The target is a peptidase propeptide and YPEB domain-containing protein from Pseudobutyrivibrio.

Target sequence: MKNNFASTFTSFNSLFANMVNRITEEKALRIVLSNLGYSEEEIQYSSVRGTTGEKVYDVKVIADGEAYYYTIDMTTGKCSLKNIVFA

Starting nanobody binder, numbered sequentially along the chain: QVQLVESGGGSVQAGGSLRLSCAASGTTLSDYAMGWFRQAPGKEREGVAALFPATGSAYYADSVKGRFTVSLDNAKNTVYLQMNSLKPEDTALYYCAARYTTGGGGFSPGSMTYWGQGTQVTVSA

Predicted complex (target, then binder):
């Protein structure tokens, strides 16, 4: 029985390759801090979220009382500022 | 020697509209990130809106989202803040501010390099 085997195998390999080749959460945070122009010592809070199968990390940084919300592409590191919550 | 001059403030009744202007000299605003801030009596200065002219991206405080719009007129080197559906809580001294975009940095009052002198907005009930 082979009707969907190759498709399933290809989908599994693609998911595995994405997991292996994605940037780390630490690197995602460093990209955000570089974009904002803060050192790690200057921020009040940070978090990075992303799960297997997602394409972006969601990154939050609080600095100078303001919250910054980014997405970072897990493969390319493309940095997108999505929202600022002003103090 | 960048200079920012705000204008367009005034008094209006609740529900009204005003448009603030921030005219820049000494540079081209497309090289800067712009912010509008406000300070009510007895309160700390707070961010209202941020504009990145190079990308056209704009960000707003939750309290003004949907009511205020920031925009740029490149020919006049002027940033505008259109304020609709004004509320008494919007009463404040409004400032525009700028920082250079290639150096990074946040959008807090402490991260801004240049400030205007402010224009008063008063909204009566």
């Amino acid at each position: 029985m082979k009707n969907n085997f190759a498709s399933t195998f290809t989908s599994f390999n693609s998911l595995f390759a994405n997991m292996v080749n994605r940037i780390t959460e630490e690197k995602a945070l460093r990209i955000v801090l570089s974009n904002l122009g803060y050192s790690e010592e200057e921020i009040q809070y940070s978090s990075v979220r992303g799960t297997t199968g997602e394409k972006v990390y969601d990154v939050k940084v609080i600095a100078d009382g303001e919250a910054y919300y980014y997405t970072i592409d897990m493969t390319t590191g493309k940095c997108s500022l999505k929202n600022i919550v002003f103090a | 020697q960048v200079q920012l001059v705000e204008s367009g403030g005034g008094s209006v009744q609740a529900g009204g509209s005003l448009r603030l202007s921030c005219a820049a000299s000494g540079t081209t605003l497309s090289d800067y990130a712009m912010g509008w801030f406000r300070q009510a009596p007895g309160k700390e200065r707070e961010g209202v809106a941020a504009l990145f002219p190079a990308t056209g991206s704009a960000y707003y405080a939750d309290s003004v989202k949907g009511r205020f719009t920031v925009s740029l007129d490149n020919a006049k080197n002027t940033v505008y803040l259109q304020m609709n559906s004004l509320k008494p809580e919007d009463t404040a001294l409004y400032y525009c501010a700028a920082r250079y975009t290639t150096g990074g940095g946040g959008f807090s009052p402490g991260s801004m390099t240049y400030w205007g002198q402010g224009t008063q907005v008063t909204v009566s009930a």

All structures and outcomes here are computed predictions, with nothing measured in a laboratory.

Trial 1. In the binder's CDR3, Gly104 grazes the target's Asn35, Leu36 and Gly37, while Phe107 lies against target Ile84 and Phe86 and hydrogen-bonds through its backbone to Tyr68. What do Gly104→Ser and Phe107→Leu do together?

Result: Predicted affinity decreases sharply, and the starting design remains the current lead. The variant cannot be placed reliably on the target. Altered loop shape or packing may be responsible, but neither substitution can be singled out.

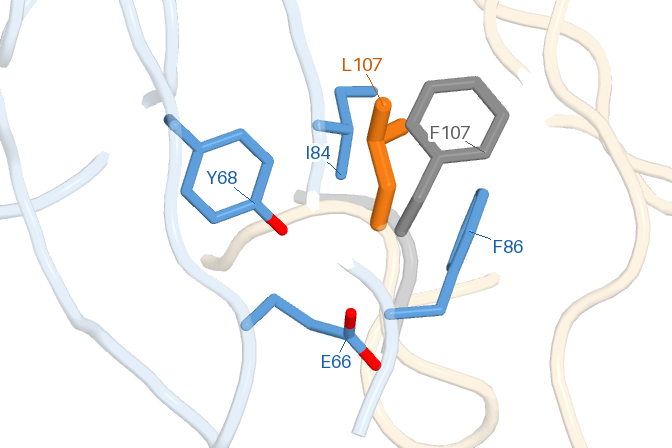
Phe107→Leu near target Glu66, Tyr68, Ile84 and Phe86, with the old side chain gray, the new one orange and target residues blue. Throughout, dashed lines are the polar contacts of just the one model drawn; the text counts only contacts that most of the models share.

Trial 2. Binder Tyr59, in CDR2, covers the target strand from Leu81 to Ile84 and hydrogen-bonds to Leu81's backbone. Ser108, in CDR3, hydrogen-bonds to target Asp64. How does Tyr59→Lys with Ser108→Tyr fare?

Result: The calculation strongly disfavors the pair and yields no dependable complex. Lysine lacks the flat ring that covered the strand, and tyrosine may crowd Asp64.

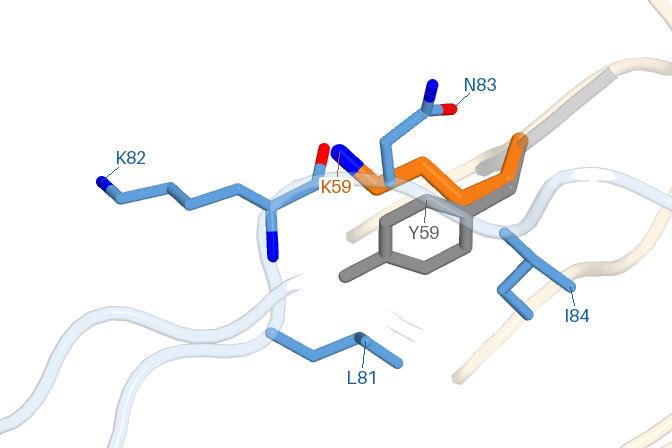
Tyr59→Lys, overlaid on the earlier pose, beside target Leu81, Lys82, Asn83 and Ile84.

Trial 3. The binder's Gly106, in CDR3, only brushes target Leu36, Tyr38 and Tyr68. What follows from Gly106→Ser?

Result: Predicted affinity increases, and this becomes the current lead. Ser106 rests against target Tyr38 and forms a backbone-to-backbone hydrogen bond with Leu36. Binder Tyr59 gains contact with target Phe86, while Phe107 loses Ile84. A small side chain probably fills spare room and steadies this glycine-rich loop.

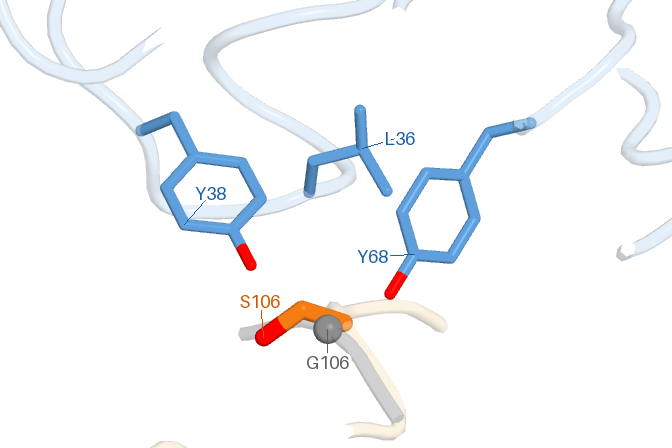
Gly106→Ser among target Leu36, Tyr38 and Tyr68.

Trial 4. In the current lead, CDR3's Gly105 shares a backbone hydrogen bond with Asn35, on a target helix. What is the effect of Gly105→Leu?

Result: Predicted affinity is essentially unchanged, so glycine stays. Leu105 contacts target Asn35 and bonds to the backbones of both Asn35 and Leu36. Binder Ser106 gains packing against target Leu36, but Tyr59 loses Phe86, so gains and losses may cancel.

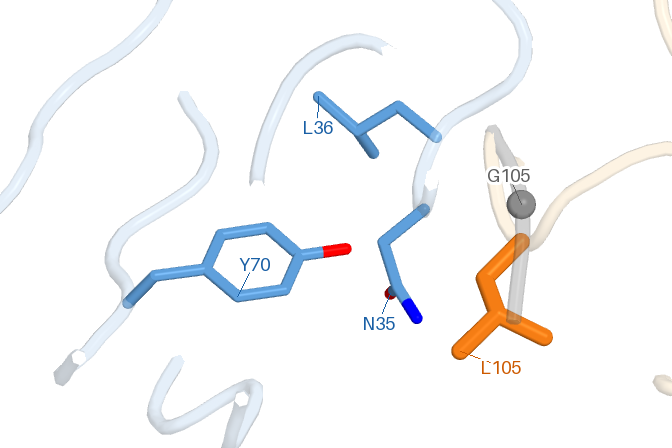
Gly105→Leu near target Asn35, Leu36 and Tyr70.

Trial 5. Binder Phe52, in CDR2, sits against target Leu81 and Ile84, and Tyr59 spans Leu81 through Ile84 plus Phe86. What happens with Phe52→Glu and Tyr59→Gln?

Result: The variant is predicted to bind far more weakly, with no trustworthy placement, and is dropped. Two flexible polar side chains probably cover this largely hydrophobic patch less well than two rings.

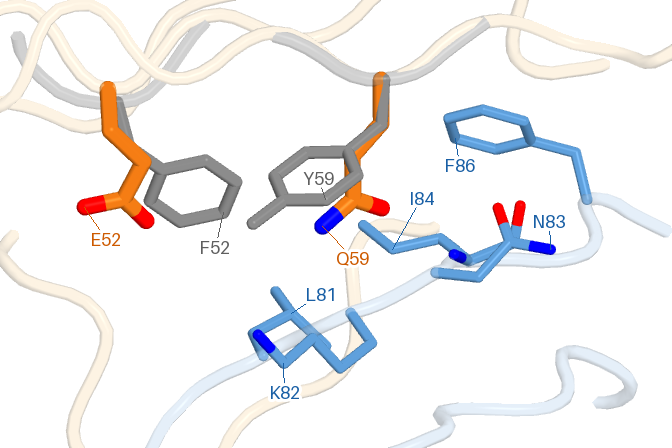
Phe52→Glu and Tyr59→Gln, overlaid on the earlier pose, by target Leu81, Ile84 and Phe86.

Trial 6. The binder's Phe107 touches target Phe86 and holds its backbone bond to Tyr68. How does adding a hydroxyl, Phe107→Tyr, affect the design?

Result: Predicted affinity decreases, and the current lead stands. Tyr107 keeps the backbone bond but trades target Phe86 for Ile84, while binder Ser106 gains hydrogen bonds to target Tyr38 and Tyr68. These contacts do not readily explain the decline.

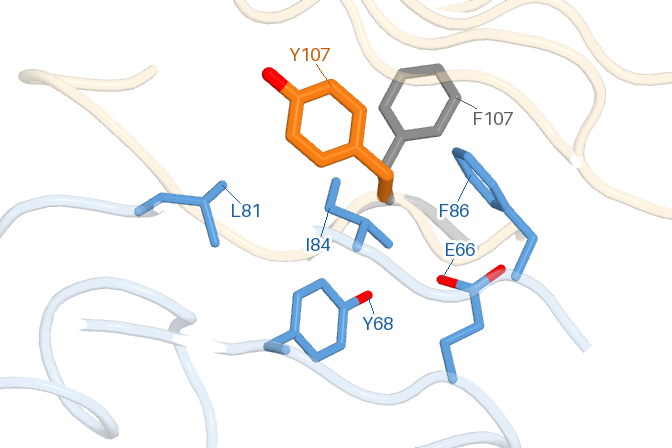
Phe107→Tyr near target Tyr68, Ile84 and Phe86.

Trial 7. Binder Gly104 just reaches target Asn35, and Ser108 hydrogen-bonds to target Asp64. What comes of Gly104→Arg with Ser108→Val?

Result: The pair is heavily disfavored by the calculation, which leaves the binding mode unresolved. Valine has no hydroxyl to offer Asp64, and arginine may be too large beside the helix. Either could account for the loss.

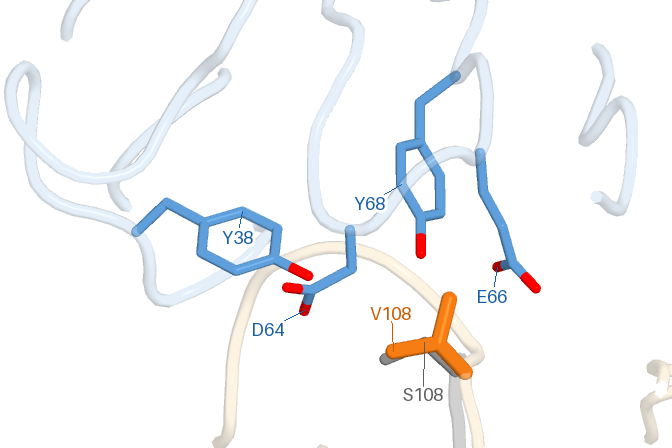
Ser108→Val, overlaid on the earlier pose, near target Tyr38, Asp64, Glu66 and Tyr68.

Trial 8. Binder Tyr59 supplies a hydrogen bond to target Leu81's backbone and broad contact from there to Phe86. What does Tyr59→Val do on its own?

Result: Predicted affinity falls steeply, and no reliable complex emerges, so tyrosine stays. This single substitution shows that position 59 matters in its own right. Valine is hydrophobic, but probably too short to cover the strand, and its side chain cannot hydrogen-bond.

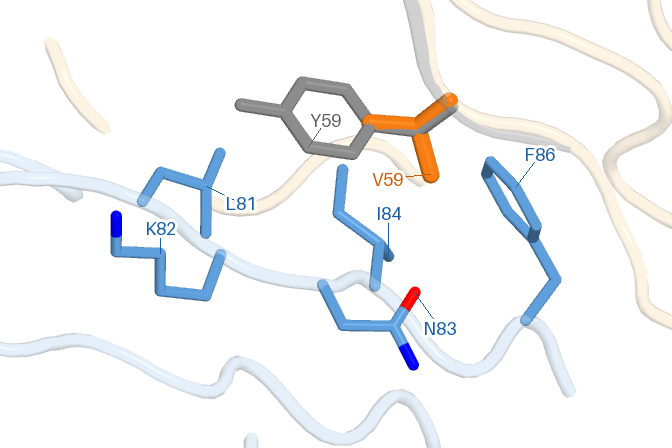
Tyr59→Val, overlaid on the earlier pose, beside target Leu81 through Ile84 and Phe86.

Trial 9. The binder's Tyr59 lies along the target's Leu81 strand, and its Ser108 bonds to target Asp64. How does Tyr59→Val behave when joined by Ser108→Arg?

Result: Much weaker binding is predicted than for the current lead, again without a dependable placement. Arginine could in principle pair with Asp64, but it brings no rescue. Since Val59 alone suffices for a large loss, little is learned about Arg108.

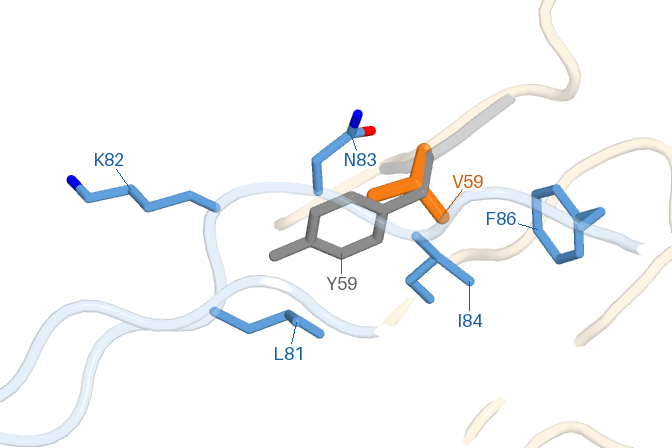
Tyr59→Val, overlaid on the earlier pose, with target Leu81, Lys82, Asn83, Ile84 and Phe86.

Trial 10. Binder Ser106 touches target Tyr38 and bonds to Leu36's backbone, while Ser108 bonds to target Asp64. What do Ser106→Gln and Ser108→Thr produce?

Result: Predicted affinity drops a long way, leaving the variant's position on the target uncertain and the current lead intact. Both side chains remain polar but grow, glutamine by length and threonine by branching. Space may be tight at one or both positions.

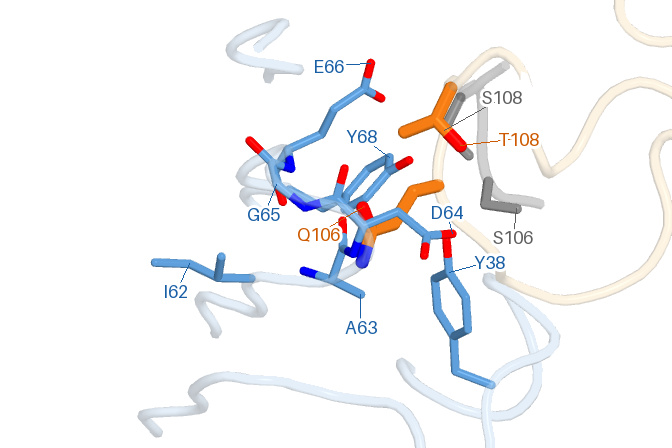
Ser106→Gln and Ser108→Thr, overlaid on the earlier pose, near target Tyr38, Asp64, Glu66 and Tyr68.

Trial 11. In the binder's CDR3, Thr101 has no persistent target contact, whereas Ser106 meets target Leu36 and Tyr38. What is the outcome of Thr101→Trp with Ser106→Gly?

Result: The variant is predicted to bind more weakly and is set aside. Trp101 finds no lasting partner, and Gly106 merely skims target Leu36 and Tyr68, although binder Gly103 gains a backbone bond to target Asn35. Undoing trial 3 is the likeliest cause.

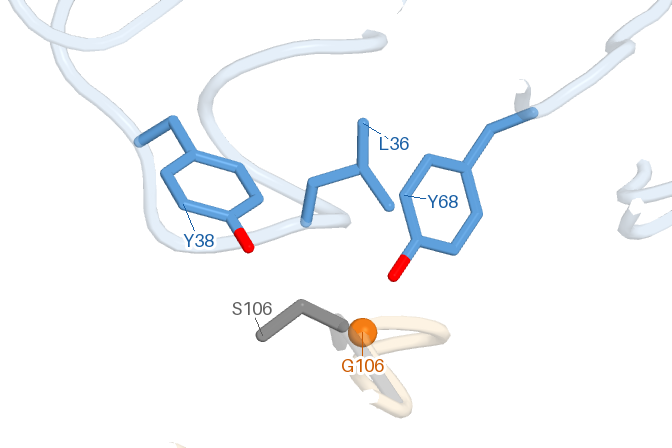
Ser106→Gly beside target Leu36, Tyr38 and Tyr68.

Trial 12. Binder Gly56, in CDR2, makes no consistent contact with the target, and Ser106 engages target Leu36 and Tyr38. Where do Gly56→Asp and Ser106→Gly leave the design?

Result: The calculation disfavors them, so the current lead is retained. Asp56 gains no stable contact, and target Phe86 now touches binder Ala50 instead of Tyr59. Gly106 keeps the backbone bond to target Leu36 but loses Tyr38, suggesting that serine contributes more than that bond.

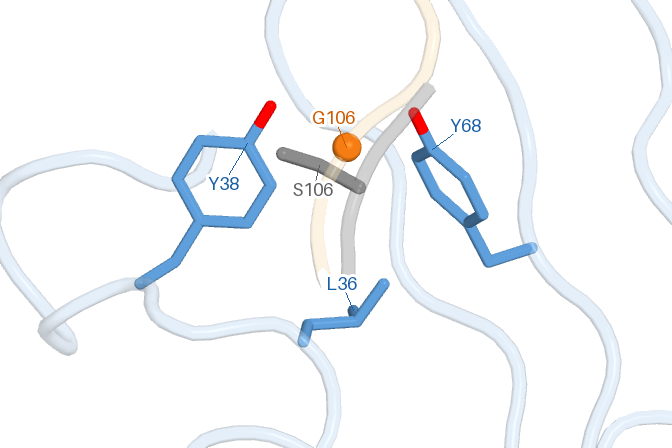
Ser106→Gly with target Leu36, Tyr38 and Tyr68.

Trial 13. The binder's Ala50, in CDR2, lightly contacts target Phe86, which Tyr59 also touches along with the Leu81 strand. What happens with Ala50→Tyr and Tyr59→Ile?

Result: A large decrease in predicted affinity rules the pair out, and no credible complex forms. Isoleucine probably shares valine's shortcomings at position 59. A tyrosine at 50 does not compensate and might add crowding.

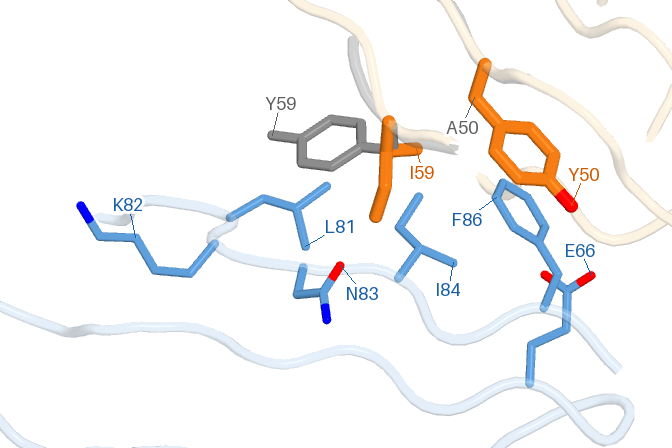
Ala50→Tyr and Tyr59→Ile, overlaid on the earlier pose, near target Glu66, Leu81, Ile84 and Phe86.

Trial 14. Binder Tyr59 and Phe107 both contact target Phe86, and they hydrogen-bond to target Leu81 and Tyr68, respectively. How do Tyr59→Arg and Phe107→Leu fare?

Result: The variant is strongly disfavored by the calculation and cannot be positioned with confidence. Arginine has reach and hydrogen-bond donors, but its flexible, charged side chain probably replaces the ring poorly. Leu107's share in the loss is unknown.

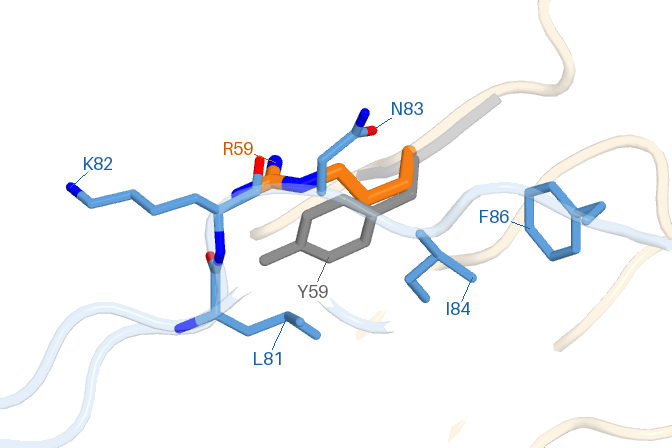
Tyr59→Arg, overlaid on the earlier pose, beside target Leu81 through Ile84 and Phe86.

Trial 15. Binder Tyr59 covers the target's Leu81 strand, and Ser108 offers its hydroxyl to target Asp64. What follows from Tyr59→Leu with Ser108→Glu?

Result: Binding is predicted to be far weaker, with no settled arrangement, and neither substitution is kept. Leucine gives up both ring and hydroxyl, while glutamate would bring a negative charge close to the acidic Asp64.

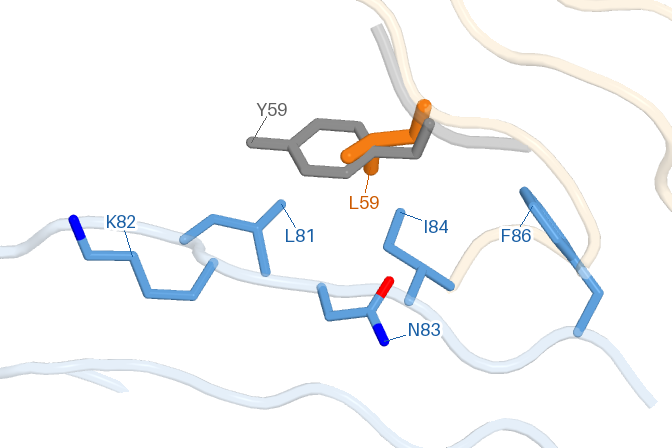
Tyr59→Leu, overlaid on the earlier pose, beside target Leu81 through Ile84 and Phe86.

Trial 16. In the binder's CDR3, Gly104 grazes target Asn35, and Gly110 has no regular target contact. What do Gly104→Ser and Gly110→Arg do?

Result: The variant is predicted to bind more tightly and becomes the current lead. Ser104 hydrogen-bonds to target Asn35 and touches Leu81, while Arg110 forms salt bridges with target Glu42 and Asp64. Binder Ser106 gains packing against target Leu36, and Gly105 loses its bond to Asn35. Charge pairing and the added polar contact may both help, though neither substitution is tested alone. Ser104, also present in trial 1, is evidently acceptable in this setting.

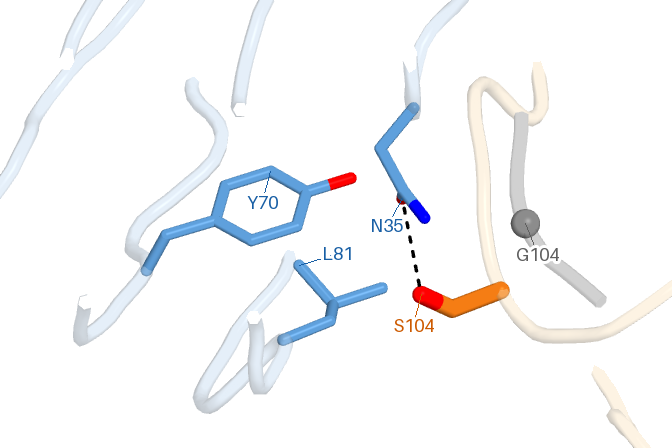
Gly104→Ser near target Asn35, Tyr70 and Leu81.

Trial 17. Binder Phe107 still touches target Phe86 and bonds through its backbone to Tyr68, while Ser111, also in CDR3, has no lasting target contact. What is the effect of Phe107→Val with Ser111→Met?

Result: Predicted affinity increases, making this the current lead. Val107 gives up target Phe86 but keeps the backbone bond, and Met111 settles against target Gly37 and Tyr38. Binder Ser106 gains hydrogen bonds to target Tyr38 and Tyr68, and Ser108's backbone gains one to Tyr68. Binder Phe52 loses target Ile84, and Ser106 loses one bond to Leu36's backbone. Methionine may add useful nonpolar contact while valine lets the loop sit closer, but their contributions cannot be separated.

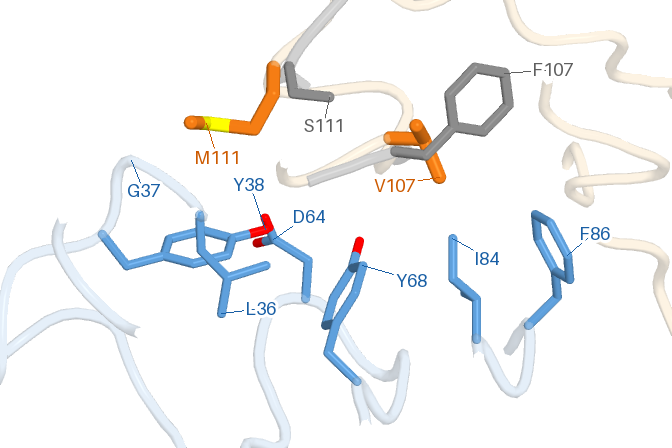
Phe107→Val and Ser111→Met near target Gly37, Tyr38, Tyr68 and Phe86.

The best design overall carries Gly104→Ser, Gly106→Ser, Phe107→Val, Gly110→Arg and Ser111→Met. It is predicted to bind far more tightly than the starting nanobody, with a confidently modelled interface.

Final sequence: QVQLVESGGGSVQAGGSLRLSCAASGTTLSDYAMGWFRQAPGKEREGVAALFPATGSAYYADSVKGRFTVSLDNAKNTVYLQMNSLKPEDTALYYCAARYTTGSGSVSPRMMTYWGQGTQVTVSA

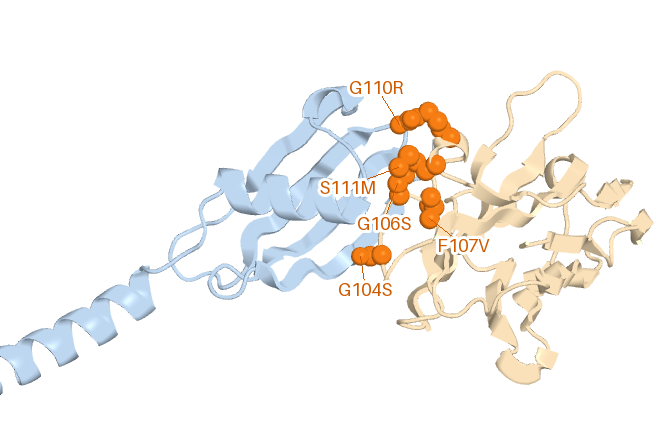
The whole final complex, with the target pale blue, the binder pale orange and side chains that differ from the start as orange spheres.

The predictions favor a binder that covers the target's hydrophobic Leu81, Ile84 and Phe86. Binder Tyr59 is central, offering a broad ring and a hydrogen bond to Leu81's backbone, with Phe52 and framework Ala61 adding contact. Every variant with an aliphatic, amide or basic replacement at 59 is strongly disfavored, though only valine is tested alone.

In CDR3, the predictions favor small polar side chains: Ser104 for target Asn35, Ser106 for Leu36, Tyr38 and Tyr68, and Ser108 for Asp64. Position 107 holds target Tyr68 through its backbone and needs no ring, at least alongside Met111. Longer side chains suit the next stretch, with positive Arg110 facing target Glu42 and Asp64, and nonpolar Met111 against Gly37 and Tyr38. Leucine at 105 brings no net gain.

The calculations argue against removing Tyr59, returning 106 to glycine or placing tyrosine at 107. They also caution against enlarging Ser106 or Ser108, although those substitutions are only tested in pairs.